The target is a DUF6514 family protein from Dysosmobacter.

Target sequence: MEKSLAGIAWCKGNPVHYYLLTEELENELKLYGVSVSYLGETAQTRGLTLSYQGAMRLLDLLRRGTVTPVTACDVVMDWLLDQD

Starting nanobody, numbered sequentially rather than by an antibody scheme: QVQLQESGGGLVQPGGSLRLSCAASGSISSRYLVGWYRQAPGKQREPVAISDAGGSTQYAEPVKGRFTISRDNAQNKVYLQMNSLKPEDTAVYYCWLLDIRRSEDSWGQGTQVTVSS

Modelled complex:
Amino acid sequence: MEKSLAGIAWCKGNPVHYYLLTEELENELKLYGVSVSYLGETAQTRGLTLSYQGAMRLLDLLRRGTVTPVTACDVVMDWLLDQD
Amino acid sequence: QVQLQESGGGLVQPGGSLRLSCAASGSISSRYLVGWYRQAPGKQREPVAISDAGGSTQYAEPVKGRFTISRDNAQNKVYLQMNSLKPEDTAVYYCWLLDIRRSEDSWGQGTQVTVSS
């Protein structure tokens, strides 16, 4: 599973890092997830979507909202429900 | 844990078609990736088709253009339409779910598909 930095936001003078998680399955299939790190805490959701563009849009939404690990999982799950 | 039960397997001639069904014991709505894996004799289980909550799909290269995954969230079912079947498609086919929140897989018991003259 690969983890690549997709964005940074600043919360109370400290960086929040937003990562794209890429999980490669056999037969070249890929799953995308997200990871949020802040002040030594990390929240992540692997295997979230098949859509690279969808994952990147979610990461931008997380970054623009300065979402931290405490609330990240709830924001991600709400995003999934809007995907319908 | 969601329980899965496959059906629709059988014996078919090359060039034929089959439709696999998978019934889930609970909701398979937006918190699950759903898919089909297969395992041929002497080989590792491999992904064939996956569908995410947003309706995006991906297929293993050998089946692109021939297989179609679909899901019916209202009836908690996943389907695999298999067209233009080849002998190399012979395998046990497994229904698969990934619970996104829990990062847990669920597997069916499998259904045999045999493509032979």

All structures, and all verdicts on whether an edit strengthened, weakened or preserved binding, were computed rather than measured.

Round 1 tried Gln58→Arg in the binder's CDR2, and predicted binding deteriorated. The glutamine had rested against target Leu29 and Leu50. With arginine the complex could not be modelled reliably, so no particular contact explained the loss, and the starting design was retained.

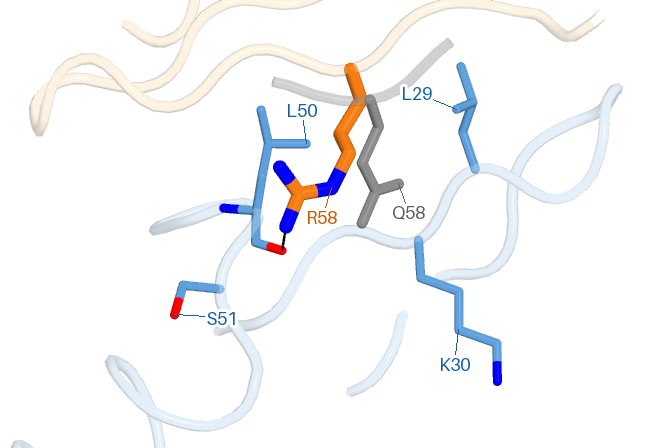
Gln58→Arg, with the old side chain in gray, the new one in orange, and target Leu29, Lys30, Leu50 and Ser51 in blue. Each close-up shows one of several predicted models, with close polar atoms joined by dashes; the discussion ignores those that don't recur across predictions.

In round 2, Leu98→Phe in CDR3 left the nanobody a far stronger predicted binder. Leucine had lain against target Gly47, whereas phenylalanine covered both Gly47 and Arg46. Glycine leaves the backbone exposed, and a flat ring probably fitted that surface better than a branched side chain. The gain came despite the loss of a salt bridge between binder Arg101 and target Asp74. Phe98 was carried forward.

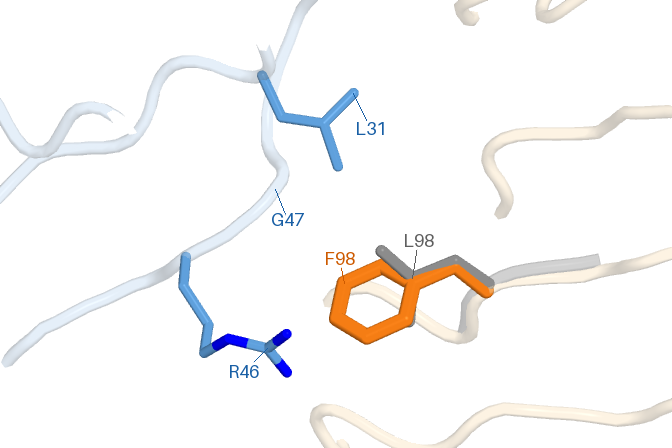
Leu98→Phe beside target Leu31, Arg46 and Gly47.

Round 3 introduced Ser103→Gln, also in CDR3, and its computed effect on binding was positive. Serine had only grazed target Arg46. Glutamine lay along Thr45 and Arg46 and formed a hydrogen bond to the Arg46 backbone, suggesting that its extra length brought a polar group within reach of the main chain. The edit was kept.

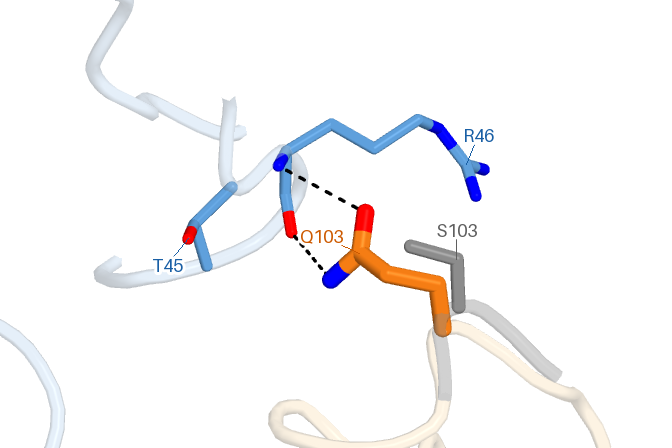
Ser103→Gln beside target Thr45 and Arg46.

Built into the best design so far in round 4, Leu33→Val/Tyr59→Leu/Ile100→Ser was predicted to loosen binding. Leu33 in CDR1 had fitted against target Leu31 and Gly47, and Ile100 in CDR3 against target Leu48 and Leu80. Their smaller replacements made only glancing contact, while CDR2 position 59 stayed marginal. Like charges also came close, binder Glu46 to target Glu26 and binder Glu61 to target Glu28. Lost hydrophobic packing and repulsion were both plausible causes, and the set was dropped.

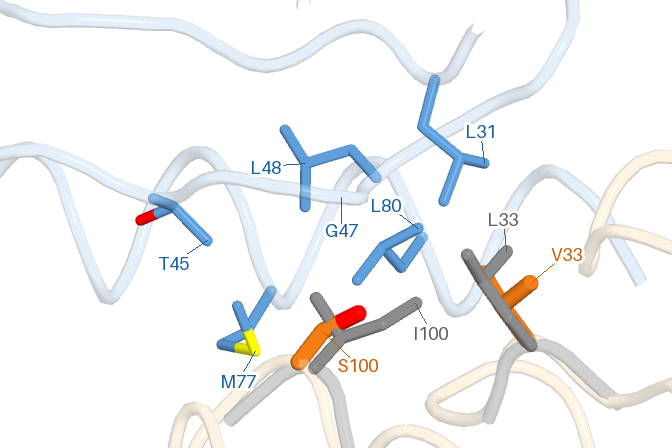
Leu33→Val/Ile100→Ser among target Leu31, Gly47, Leu48 and Leu80.

With Arg31→Phe/Ala53→Gly/Gln58→Arg in round 5, modelled binding got better. In CDR1, Arg31 had skimmed target Met77 and Leu80, whereas phenylalanine settled against these and Leu81, a hydrophobic helical patch suited to a nonpolar ring. CDR2 position 53 shifted its faint contact from target Leu80 to Gln83 and Asp84. Arg58 preserved the contacts with target Leu29 and Leu50, and hydrogen-bonded to the backbone of Leu50 where glutamine had used that of Lys30. Binder Pro47 lost its contact with Leu29.

The new packing at position 31 was a possible explanation, but no edit could be credited separately. All three were carried forward, including the arginine that had fared worse alone in the starting design.

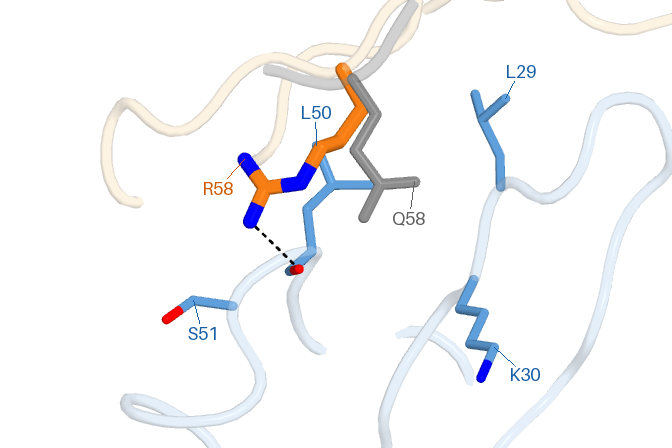
Gln58→Arg beside target Leu29, Lys30, Leu50 and Ser51.

In round 6, the prediction for Trp96→Phe, at the base of CDR3, placed it below the best design so far. Tryptophan had only brushed target Leu31, and phenylalanine made no consistent contact. Binder Ile50 and Arg58 both lost target Leu29, although Pro47 regained it. The larger ring may therefore have supported the surrounding binding surface, and Trp96 stayed.

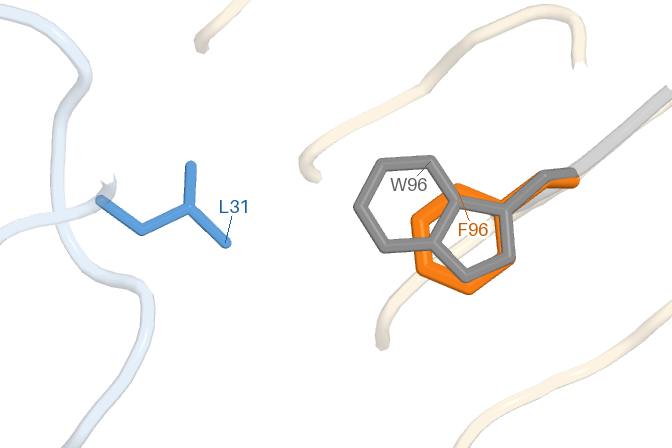
Trp96→Phe near target Leu31.

After Asp52→Asn in CDR2, the edit of round 7, predicted binding declined. Aspartate had sat against target Thr49 and Leu50, hydrogen-bonding to Thr49 and to the Leu50 backbone. Asparagine kept only the packing with Leu50. Elsewhere, binder Ser30, Ile50 and Ser56 lost their respective contacts with target Asp84, Leu29 and Leu50. Because the two side chains are similar in size, the site probably favored a carboxylate, whose oxygens both accept hydrogen bonds. The edit was discarded.

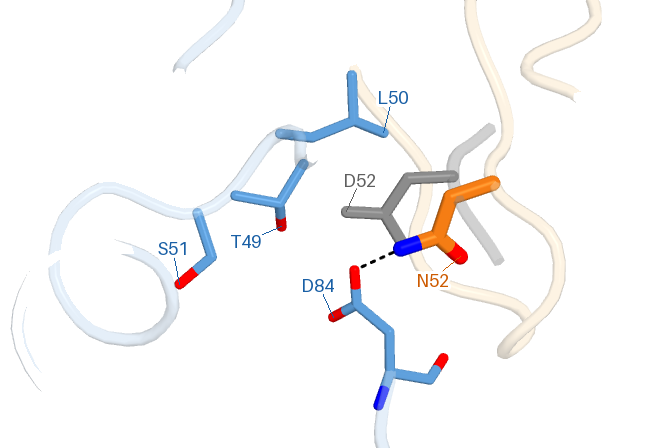
Asp52→Asn with target Thr49, Leu50, Ser51 and Asp84.

In round 8, Leu33→Ile/Ile50→Ala/Tyr59→Trp made the nanobody a weaker binder in the model and was not kept. Ile33 held target Leu31 but not Gly47, and Ala50 in CDR2 held target Leu50 but not Leu29. Trp59 scarcely reached Leu29, like the tyrosine before it, and binder Ser56 lost its contact with Leu50. Thinner packing at positions 33 and 50 was a likely cause, though the edits could not be separated.

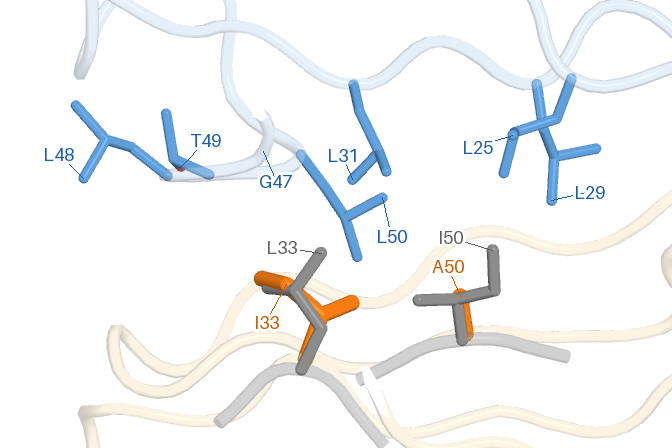
Leu33→Ile/Ile50→Ala among target Leu29, Leu31, Gly47 and Leu50.

Round 9 tested Asp52→Trp, and the expected effect on binding was strongly negative. No reliable bound arrangement emerged. A bulky indole presumably could neither fit the aspartate's place nor reproduce its hydrogen bonds to target Thr49 and the Leu50 backbone. Asp52 was retained.

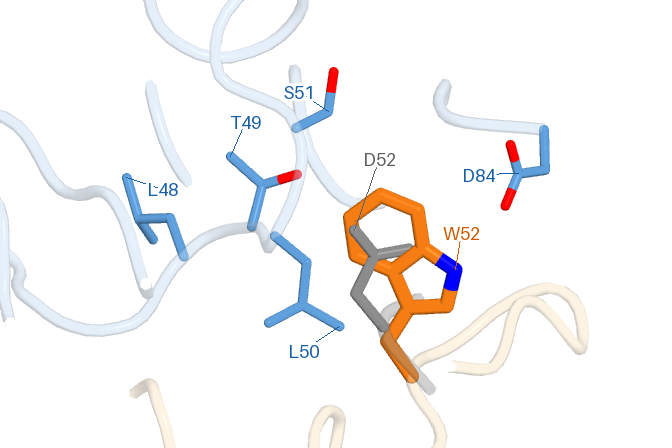
Asp52→Trp with target Leu48, Thr49, Leu50, Ser51 and Asp84.

Introduced into the best design so far in round 10, Ser30→Tyr in CDR1 preserved predicted binding. Serine's hydrogen bond to target Asp84 gave way to packing of the tyrosine against target Leu81. The exchange appeared roughly even, and the edit was not adopted.

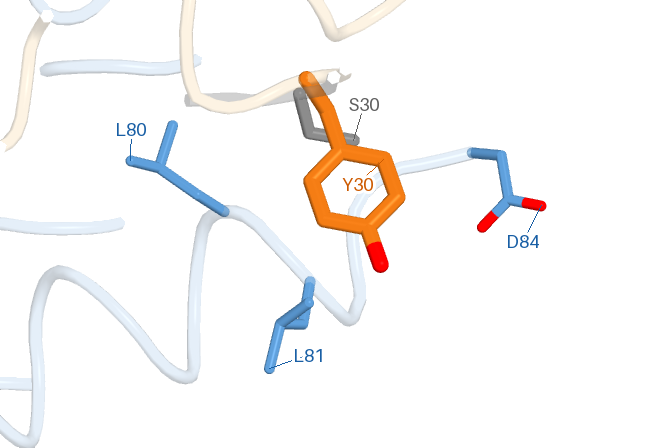
Ser30→Tyr near target Leu80, Leu81 and Asp84.

When it came to Ser56→Val in round 11, computed binding stayed about where it was. At this CDR2 position both side chains leaned on target Leu50, so the more hydrophobic valine found no new partner. Serine remained.

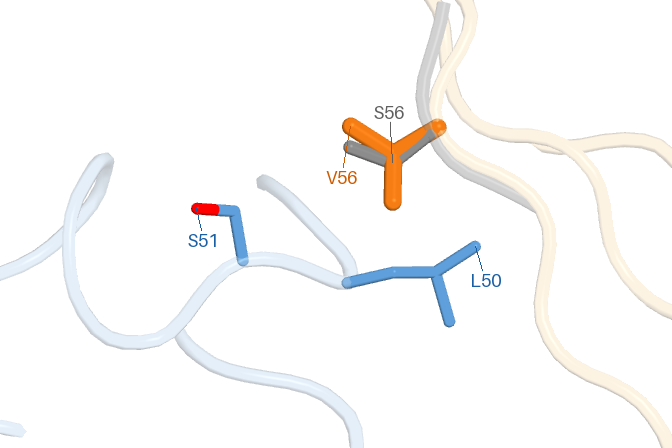
Ser56→Val beside target Leu50 and Ser51.

In round 12, the calculation put Ser30→Tyr/Ser51→Thr/Thr57→Ser about level with the best design so far. Tyr30 gave up the hydrogen bond to target Asp84 and this time only skirted Leu80. Binder positions 51 and 57 in CDR2 stayed at the fringe of target Leu50, and binder Ser56 lost its packing there. These peripheral contacts seemed to matter little, and none of the edits was carried forward.

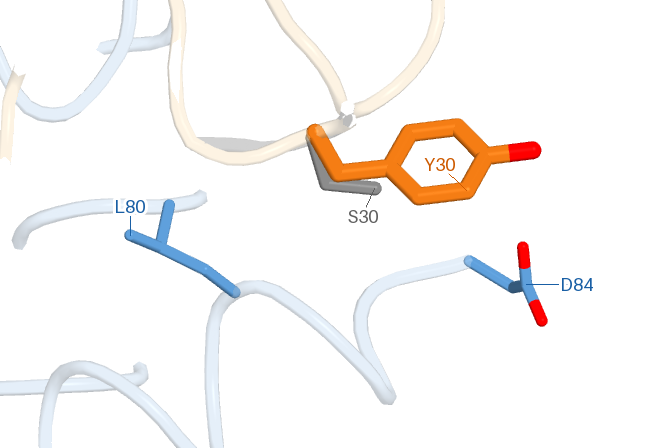
Ser30→Tyr near target Leu80 and Asp84.

After Phe31→Arg/Leu33→Asn/Ser56→Ile in round 13, predicted binding remained comparable. Arg31 kept target Met77 but lost Leu80 and Leu81. Asn33 replaced leucine's packing with a hydrogen bond to the backbone of target Gly47, and Ile56 reached target Ser51 as well as Leu50. Binder Ile50 and Arg58 lost target Leu29 while Pro47 gained it, and Arg58 also lost its backbone hydrogen bond. Either the new contacts offset the losses, or Phe31 contributed less than its packing suggested. The best design so far was unchanged.

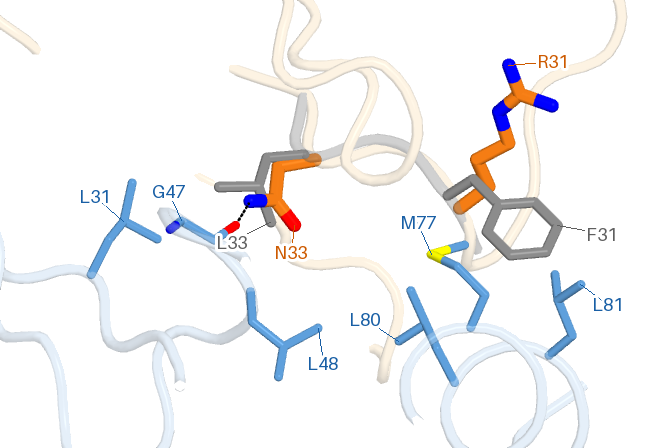
Phe31→Arg/Leu33→Asn among target Leu31, Gly47, Met77, Leu80 and Leu81.

In round 14, Leu33→Asn/Phe98→Leu/Ile100→Val left a weaker predicted binder and was set aside. Asn33 again bonded to the backbone of target Gly47, but Leu98 no longer covered target Arg46, and Val100 held target Leu48 without reaching Leu80. Given round 2, removal of the Phe98 ring was the likeliest cause, although the other edits may have contributed.

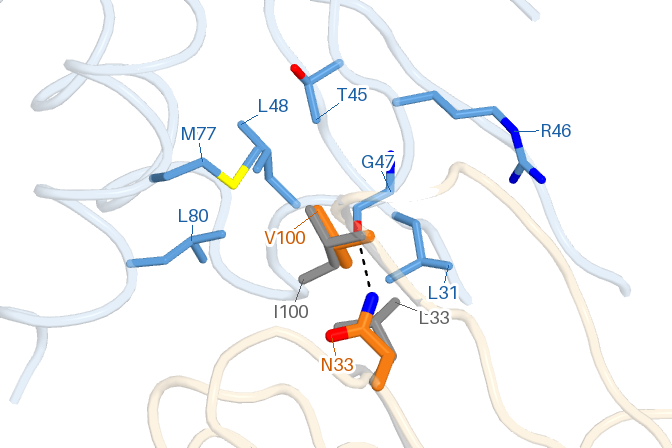
Leu33→Asn/Ile100→Val among target Leu31, Gly47, Leu48 and Leu80.

Round 15 tried Phe31→Ile, whose modelled effect on binding was neutral. Isoleucine stayed against target Leu80 and Leu81 while giving up Met77, which suggested that this helical patch did not require an aromatic ring. Phe31 was left in place.

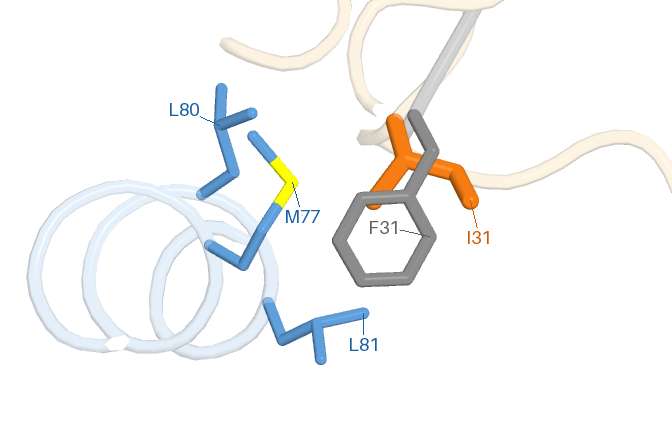
Phe31→Ile beside target Met77, Leu80 and Leu81.

Engineered into the best design so far in round 16, Leu33→Val/Ser56→Thr/Arg58→Lys was predicted to preserve binding. Val33 made only light contact around target Leu31 and Gly47, and Thr56 met target Leu50 as serine had. Lys58 kept Leu50 but lost the backbone hydrogen bond and the contact with target Leu29, which binder Pro47 picked up. The set was not adopted, but its tolerance of Val33 hinted that the loss in round 4 owed more to the other edits, probably Ile100→Ser.

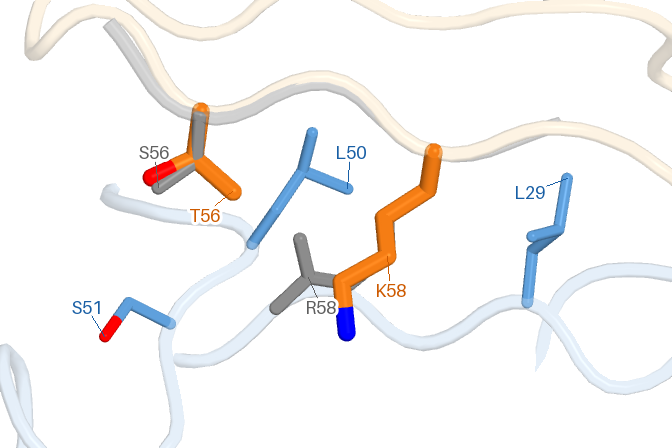
Ser56→Thr/Arg58→Lys beside target Leu29, Leu50 and Ser51.

The best design overall carried Arg31→Phe/Ala53→Gly/Gln58→Arg/Leu98→Phe/Ser103→Gln. It was predicted to bind far better than the starting nanobody, with a confidently modelled interface.

Final sequence: QVQLQESGGGLVQPGGSLRLSCAASGSISSFYLVGWYRQAPGKQREPVAISDGGGSTRYAEPVKGRFTISRDNAQNKVYLQMNSLKPEDTAVYYCWLFDIRRQEDSWGQGTQVTVSS

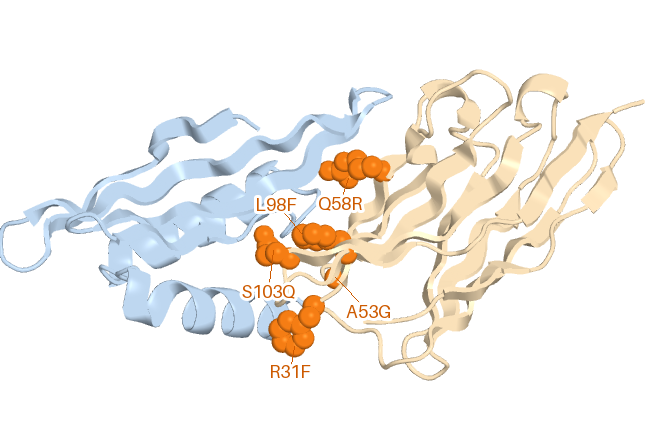
The whole final complex, with the target in pale blue, the binder in pale orange, and the side chains that differ from the start as orange spheres.

The predictions favored a binder that gripped the target from Thr45 to Leu50, engaging its backbone as well as its side chains. Single edits supported an aromatic ring at binder position 98 over target Arg46 and Gly47, a polar side chain at 103 long enough to reach the Arg46 backbone, and aspartate at 52 to hydrogen-bond with Thr49 and the Leu50 backbone. They also favored tryptophan at 96, despite its slight direct contact. Combined edits suggested, less firmly, keeping hydrophobic side chains the size of isoleucine at binder position 50, against target Leu29 and Leu50, and at 100, against target Leu48 and Leu80.

Binder position 31 accepted either phenylalanine or isoleucine against the target helix, and positions 30 and 56 tolerated varied chemistry without predicted gain. Results at 33 and 58 varied with the accompanying edits. The changes to avoid, by these predictions, were an amide or a bulky ring at 52, a smaller ring at 96, loss of the ring at 98, and probably any shortening of the side chains at 50 and 100.